Side chains at the interface of a minibinder and a YdhG-like domain

The starting design is an 89-residue minibinder that lays its third helix across strands and loops of its target, a YdhG-like domain-containing protein from Actinomycetota. All structures and effects on binding described here are computed, with none measured.

Target sequence: MASGRTLGEKEVDDFLGAVPEPQQSTLRELRAMLKKILPDGEEKIHYGVPAIQINGKSIAGYASAKRHCSYYPHSGALLETLADSLTKYDYSKGTLHFPVDKCLPISLVRKLVKARLEQLGVN

Starting binder sequence: QLESDEEKKDRLEAAAEKYIPAFPAKYRPDLEEPFARYRRLRAEDESGEFTQEDAEPFIEILFYVEDAPPSEPAREFARRVAAVIAQRQ

Computed backbone of the complex, before any changes:
Amino acid sequence: MASGRTLGEKEVDDFLGAVPEPQQSTLRELRAMLKKILPDGEEKIHYGVPAIQINGKSIAGYASAKRHCSYYPHSGALLETLADSLTKYDYSKGTLHFPVDKCLPISLVRKLVKARLEQLGVN
Amino acid sequence: QLESDEEKKDRLEAAAEKYIPAFPAKYRPDLEEPFARYRRLRAEDESGEFTQEDAEPFIEILFYVEDAPPSEPAREFARRVAAVIAQRQ
């Protein structure tokens, strides 16, 4: 069944394998949510971080730092449109932070992905 | 490792200073804001290290560059920034 990992999937696997805990488990949880929401998404390393793409356009990216994890919406306008859903999170126009040991809830990840797909005009 | 962390930071600043003004005016505020955050972080940082926290404003910049109209300055900016941030700690 999943024996044919793409090069991009392998690269994301390798990236995550080098991430320390608890961030690694948290990012693997986010990755699983993104793959569920975007079953046709293509994974790769883009600009040095894992990303999931549709038709060559980045939908979401993610990474970890020492004291947080990050979600990258690939748009400077997107997070402001969801401000009511982001009241407990630290974010800029292009980066959403979340705790090293507590992933974003899937309902929020669905909103983030949906907003990006609408921005790009993709169903 | 051939390049120091300070040299990486210098290259990021130089690229931003050279290429951001080459963008059409309506895209510049979205590039200038994260660059200003980076400069503030760098001015306050005494460690000298180049970390994920240092790279994040430029990751944002790369996303905005990707959505701007294609141009040779945009491609060159993206190439230079991406090469540096791949070397972060």

Along helix 3, binder Gln52, Glu56 and Ile59 gather around target Tyr72, while Glu60 and Tyr64 face the target loops bearing Gly94 and Gly76. Binder Leu62, Phe63 and Glu66 meet target Tyr47, joined by Ile85 from helix 4. Each new design is made from the best so far, the incumbent, and compared with it.

The first design changes Ala78 to Lys and Ile85 to Leu in binder helix 4. Ala78 has no lasting contact, and Ile85 rests on target Tyr47. The pair comes out ahead in the prediction and becomes the incumbent. Both new side chains lie against Tyr47, and binder Gln52 and Phe63 extend their packing, though Glu66 loses its hydrogen bond to target His46. Leucine and the hydrocarbon stem of lysine may cover the tyrosine better, but neither can be credited alone.

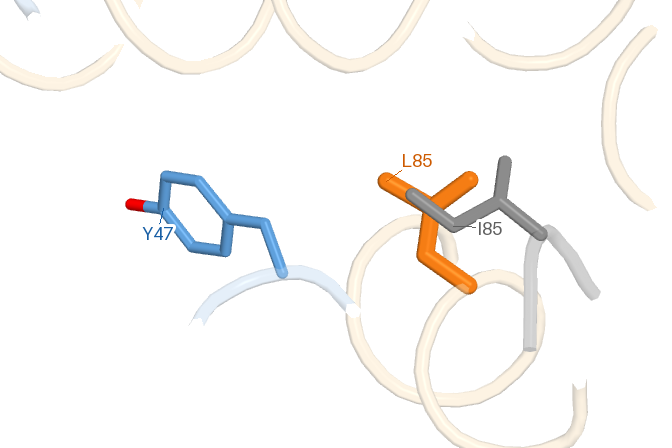
Ile85 to Leu beside target Tyr47, with the old side chain gray, the new one orange and the target blue. Each close-up shows one of several predicted models, with close polar atoms joined by dashes; the description keeps to bonds found in a majority of the models.

Next come Glu56 to Leu and Glu60 to Asp in helix 3. Glu56 hydrogen-bonds to target Ser70, Tyr72 and His97, and Glu60 to Ser92. Predicted affinity decreases sharply. The binder shifts, leaving Leu56 against target Ala65 and Asp60 bonded to Tyr72 and Thr95. Leucine cannot replace a carboxylate among these polar groups, a likely cost, although shortening residue 60 may also contribute.

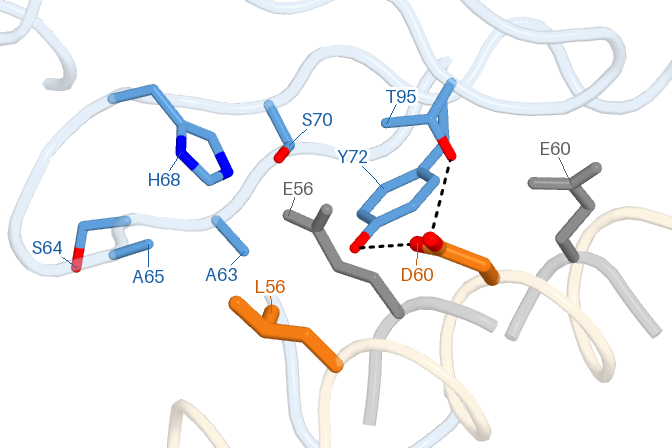
Glu56 to Leu and Glu60 to Asp, with target Ala65, Ser70, Tyr72 and Thr95.

Another helix 3 pair is Glu53 to Val and Glu66 to Ile. Glu53 touches target Ala65 and bonds to the backbone of Lys66, while Glu66 lies against Tyr47 and hydrogen-bonds to it. This design is far inferior by the score. Valine only grazes Ala65, and isoleucine only grazes Tyr47. Both give up hydrogen bonds, and their beta-branched shapes may also suit the helix less well.

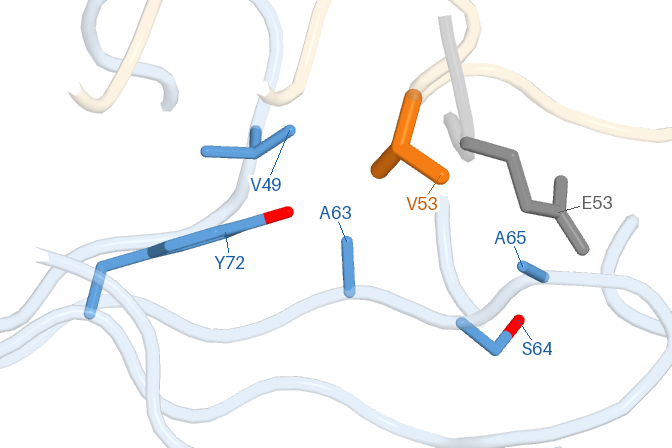
Glu53 to Val near target Ser64 and Ala65, with the old binder overlaid on the new pose.

Asp30 to Gln in helix 2 is then combined with Arg88 to Tyr in helix 4. Asp30 forms a salt bridge with target Lys93, and Arg88 brushes Gly48 and Val49. The combination is predicted to weaken binding greatly. Neither replacement keeps a steady contact, and binder Phe63 and Tyr64 lose some loop packing. That loosening could matter as much as the removal of either charge.

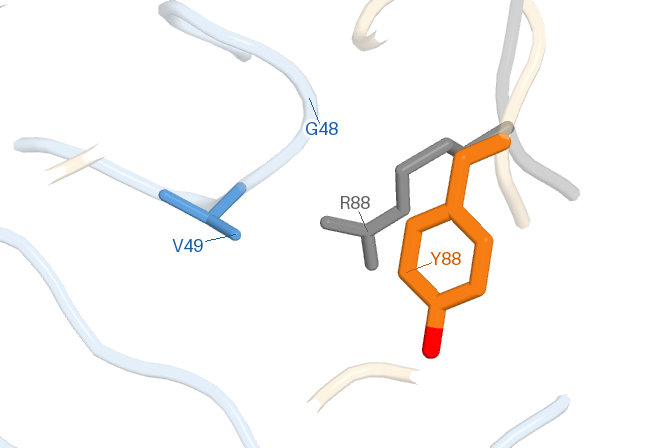
Arg88 to Tyr, with target Gly48 and Val49.

Asp30 to Gln appears again, now with Gln52 to His. Binder Gln52 lies along target Ala63, Ser64 and Ala65 and hydrogen-bonds to Tyr72. The design comes out behind in the prediction. Histidine preserves those contacts, but the salt bridge to Lys93 goes, and binder Phe63 and Tyr64 shed the same packing as before. The shared mutation may cause this pattern, though a cost from histidine cannot be excluded.

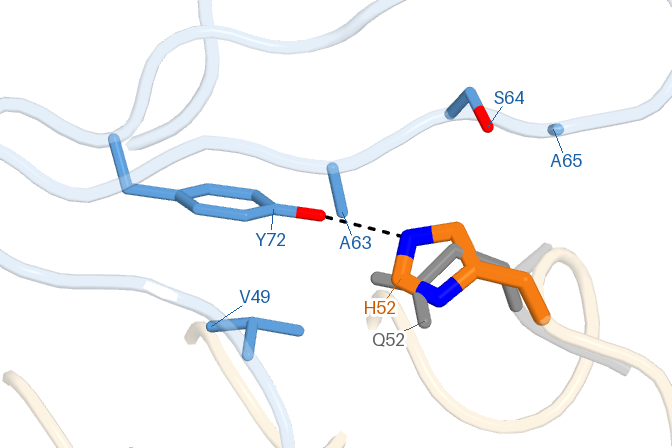
Gln52 to His among target Ala63, Ser64, Ala65 and Tyr72.

Asp67 to Glu lengthens a helix 3 side chain that only just reaches target Gly76. Predicted affinity increases, and Glu67 joins Lys78 and Leu85 in the incumbent. The glutamate hydrogen-bonds to the backbone of Gly76. Since the charge is unchanged, the likely benefit is reach: an extra methylene brings the carboxylate within bonding distance of the loop.

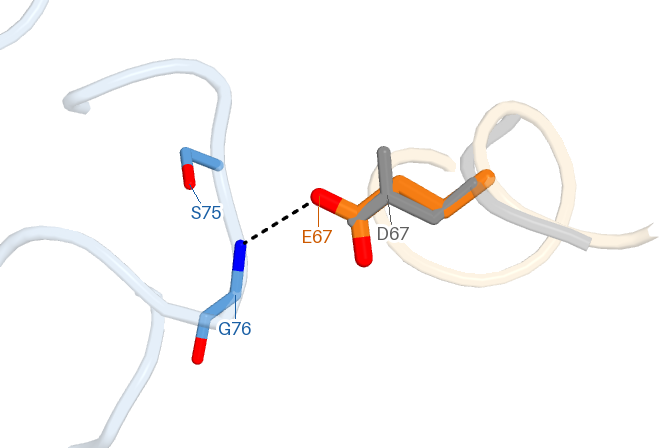
Asp67 to Glu beside target Ser75 and Gly76.

Glu66 to Asp makes the opposite exchange next door, where the binder both packs against and hydrogen-bonds to target Tyr47. The prediction is essentially unchanged, so the incumbent stays. Aspartate keeps the bond without the packing, while binder Lys78, whose contact comes and goes, settles against the ring. These changes may offset each other.

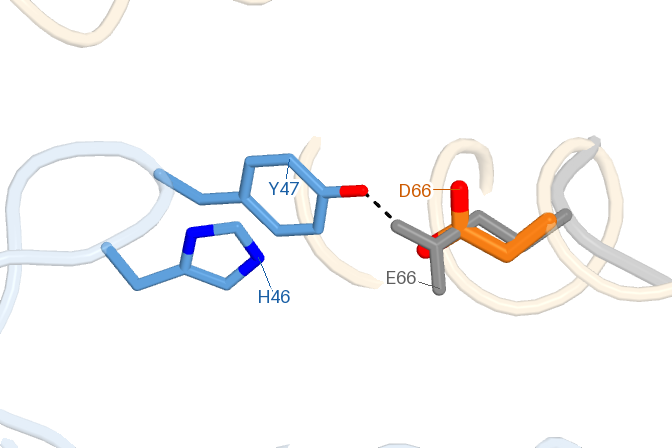
Glu66 to Asp, with target His46 and Tyr47.

Phe63 to His alters a central helix 3 residue that touches target Tyr47, Tyr72, His74, Ser75 and Gly94. This design is predicted to bind much more weakly. Histidine lies against His74 and hydrogen-bonds to it, but loses the other partners. Burying a polar ring here probably costs more in lost contact with water than the new bond repays.

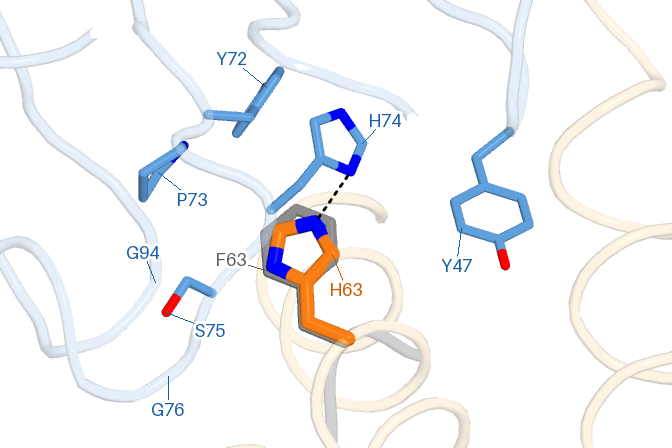
Phe63 to His among target Tyr47, Tyr72, His74 and Gly94.

Leu62 to Tyr places an aromatic ring where the binder's leucine leans on target Tyr47. It falls far behind in the prediction. The new tyrosine packs against Tyr47 and adds a hydrogen bond, yet neighboring binder Phe63 loses touch with target Tyr47, Ser75 and Gly94. The larger side chain seems to gain its contact at its neighbor's expense.

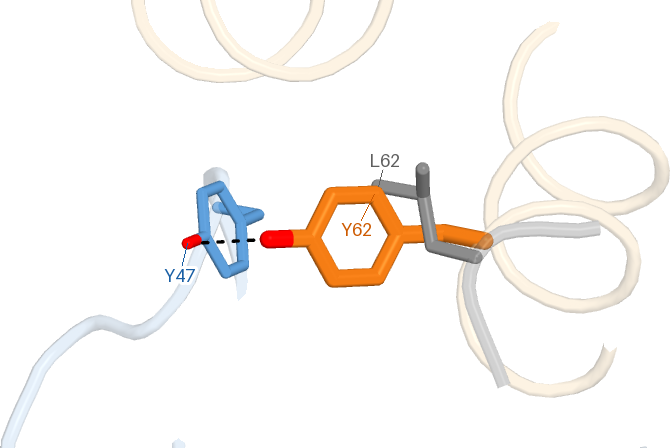
Leu62 to Tyr next to target Tyr47.

Glu60 to Gln removes the charge from a binder residue that bonds to target Ser92 and rests on Gly94. The mutation is predicted to weaken binding. Glutamine lies against Lys93 and Gly94 without the serine bond. The side chains are nearly the same size, which suggests that this loop prefers a carboxylate, the stronger hydrogen-bond acceptor.

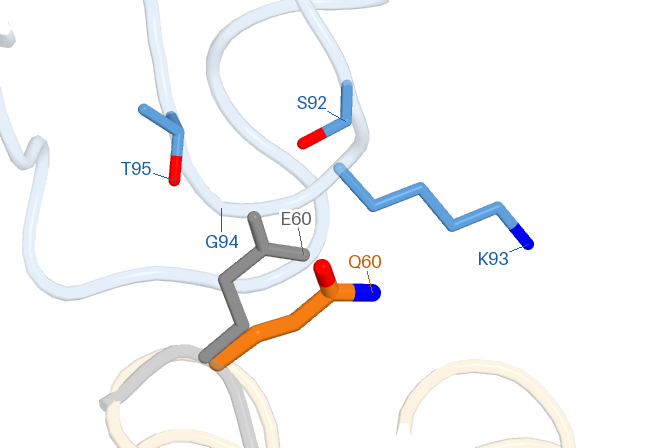
Glu60 to Gln, with target Ser92, Lys93, Gly94 and Thr95.

Glu60 to Tyr puts a ring at the same position beside target Ser92 and Gly94. Predicted affinity decreases steeply. Tyrosine touches target Gly76, Lys93 and Gly94 but makes no bond to Ser92, and binder Phe63 and Tyr64 lose some packing. Added bulk probably compounds the loss of the carboxylate.

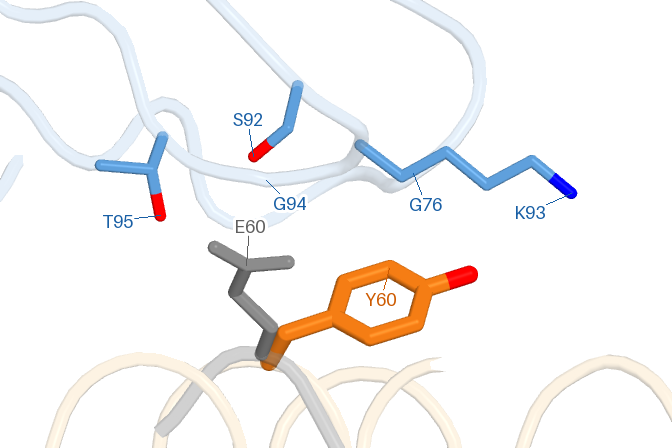
Glu60 to Tyr near target Gly76, Ser92, Lys93 and Gly94.

Tyr64 to Asn replaces a helix 3 ring that lies against target Gly76 and Lys93 and bonds to the Gly76 backbone. The result is markedly inferior by the score. Asparagine hardly reaches Gly76, and binder Glu66 stops packing against target Tyr47. A small polar residue may supply too little nonpolar surface here, and asparagine is also a poor helix former.

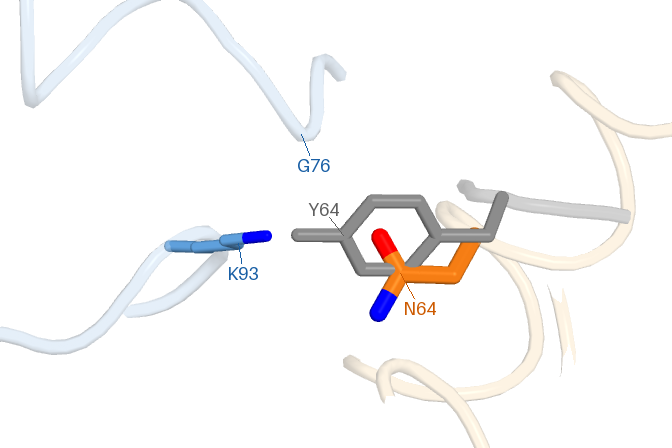
Tyr64 to Asn, with target Gly76 and Lys93.

Glu44 to Ala changes a helix 2 residue with no persistent target contact. The design comes out level in the prediction and is not kept. Alanine makes no contact either, as expected for a position away from the interface.

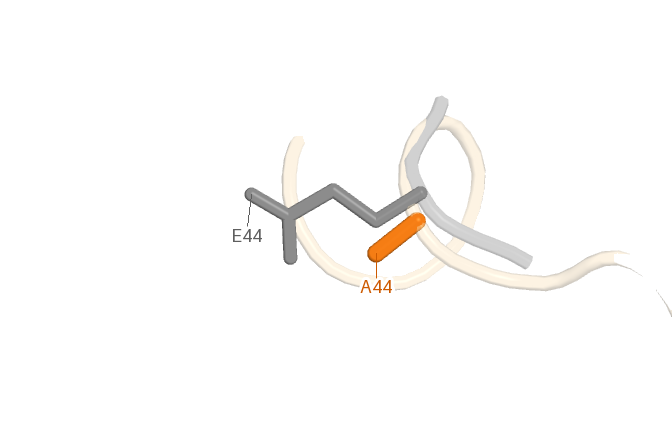
Glu44 to Ala, with no target residue near enough to draw.

Glu60 to Asn both shortens and neutralizes the binder's partner for target Ser92. This design is predicted to bind more weakly. Asparagine bonds instead to target Thr95 and the Gly94 backbone, while binder Glu67 loses its bond to Gly76. The new hydrogen bonds apparently do not make up for glutamate's reach and charge.

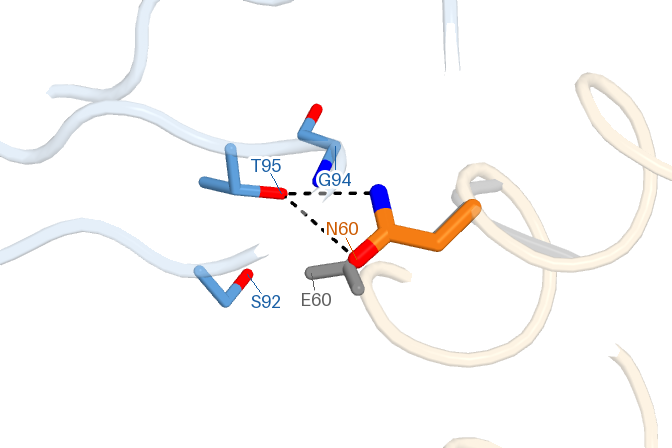
Glu60 to Asn beside target Ser92, Gly94 and Thr95.

Leu62 to Gln brings a flexible polar side chain to the binder position resting on target Tyr47. Predicted affinity holds about steady, and leucine is retained. Glutamine still lies against the ring, with contacts both gained and lost elsewhere. Set beside the tyrosine variant, this suggests that position 62 tolerates polarity more readily than bulk.

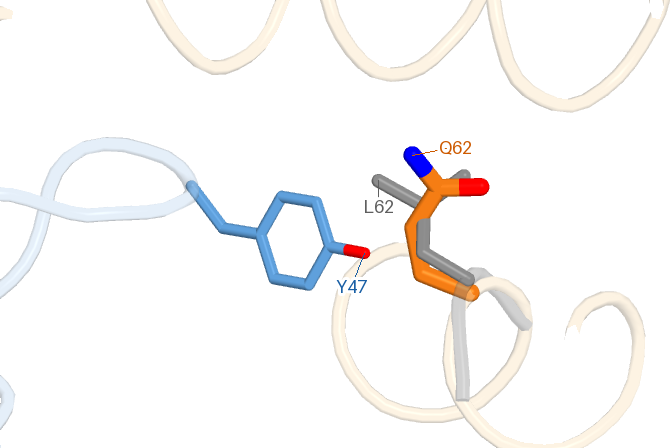
Leu62 to Gln next to target Tyr47.

Ile59 to Ala is paired with Glu60 to Tyr in helix 3. Ile59 sits on target Tyr72, and Glu60 bonds to Ser92. The pair comes out far behind in the prediction. Alanine leaves Tyr72 and merely skims Tyr47, while the new tyrosine lies against Lys93 and Gly94. Because Glu60 to Tyr is very costly alone, the design says little about the value of Ile59.

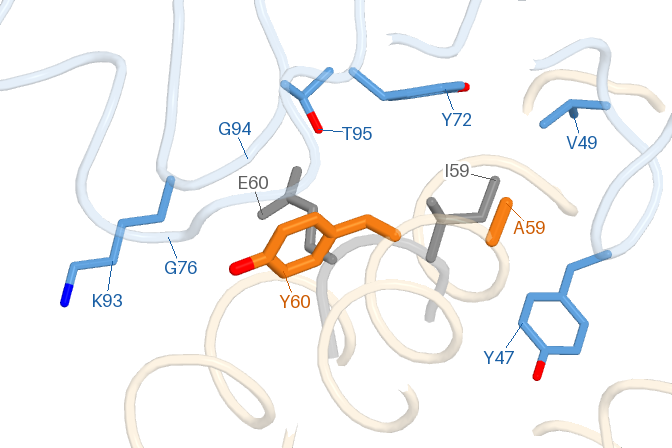
Ile59 to Ala and Glu60 to Tyr, with target Tyr47, Tyr72, Lys93 and Gly94.

Asp30 to Ala changes only the helix 2 residue that pairs with target Lys93. The design is about equal by the score, and the incumbent stands. Alanine has no steady contact, so the salt bridge appears dispensable, perhaps because water competes for both charges. Its loss alone is therefore unlikely to explain the earlier designs containing Gln30.

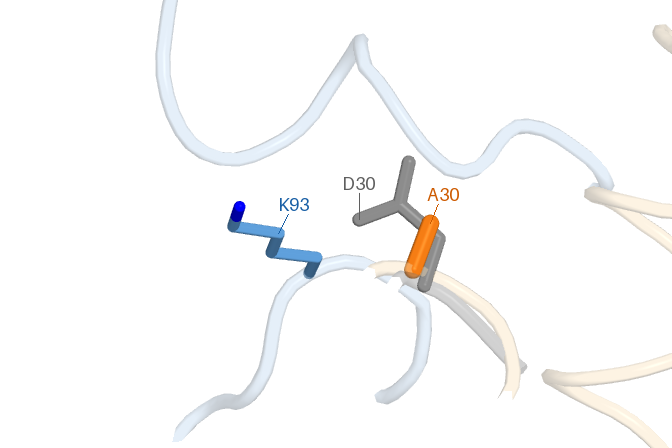
Asp30 to Ala, with target Lys93.

Tyr64 to Ile puts a branched aliphatic group in place of the binder ring that contacts target Gly76 and Lys93. The mutation is predicted to strengthen binding, and this design becomes the incumbent. Isoleucine scarcely touches Gly76, much like asparagine, so its own contacts do not explain the gain. Binder Asp30 now packs against target Lys93, and Glu67 against Ser75. Possibly a compact nonpolar residue lets its neighbors settle closer.

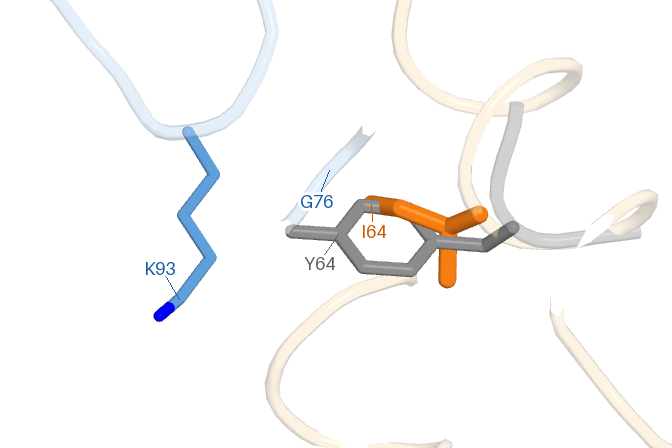
Tyr64 to Ile, with target Gly76 and Lys93.

Gln52 to Met is combined with Phe63 to Ala. Binder Gln52 touches target Ala63 and bonds to Tyr72, while Phe63 spans target Tyr47, Tyr72, His74, Ser75 and Gly94. Predicted affinity is about the same, and neither mutation is carried forward. Methionine lies against target Val49, Ala63 and Ser64, and the new alanine keeps His74 and Ser75. Methionine's packing may compensate for the missing ring, or position 63 may accept a small nonpolar residue more easily than histidine. The pair cannot distinguish these readings.

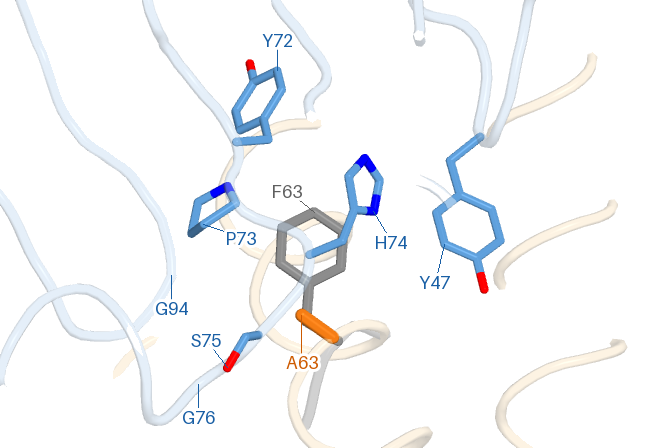
Phe63 to Ala among target Tyr47, Tyr72, His74 and Ser75.

The best design overall carries Tyr64 to Ile, Asp67 to Glu, Ala78 to Lys and Ile85 to Leu. It comes out far ahead of the start in the prediction, and its interface is modelled with confidence.

Final binder sequence: QLESDEEKKDRLEAAAEKYIPAFPAKYRPDLEEPFARYRRLRAEDESGEFTQEDAEPFIEILFIVEEAPPSEPAREFKRRVAAVLAQRQ

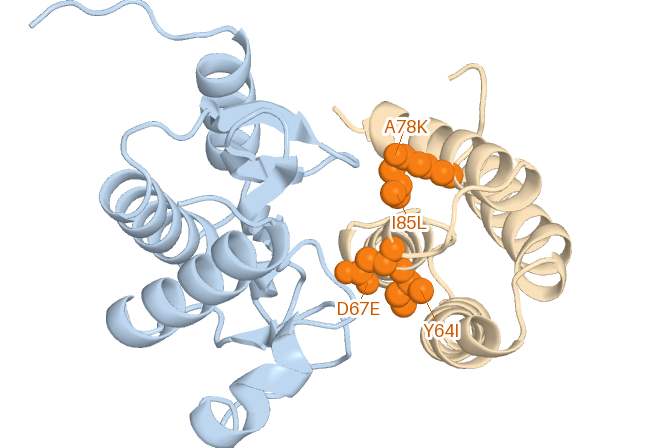
The final complex, with the target pale blue, the binder pale orange and side chains that differ from the start as orange spheres.

For this target, the predictions favor a helix whose glutamates reach specific polar partners. Binder Glu56 bonds to target His68, Ser70, Tyr72 and His97, Glu60 to Ser92 and Thr95, and Glu67 to Ser75 and the Gly76 backbone. Single mutations support glutamate at positions 60 and 67, whereas the case for Glu56 rests on its contacts and a paired change.

Around these, the predictions favor well-fitted packing: binder Ile59 on target Val49 and Tyr72, Phe63 among the aromatic residues, and Leu62, Ala82 and Leu85 against Tyr47. Position 62 also accepts glutamine, position 66 takes either acid, and position 64 does best with isoleucine among the residues tried. Asp30 and Glu44 can each give way to alanine. The predictions argue against tyrosine at 60 or 62, amides at 60, histidine at 63, asparagine at 64, and exchanging Glu53 and Glu66 together for branched nonpolar residues. They give little reward to a new hydrogen bond that comes at the cost of the surrounding packing.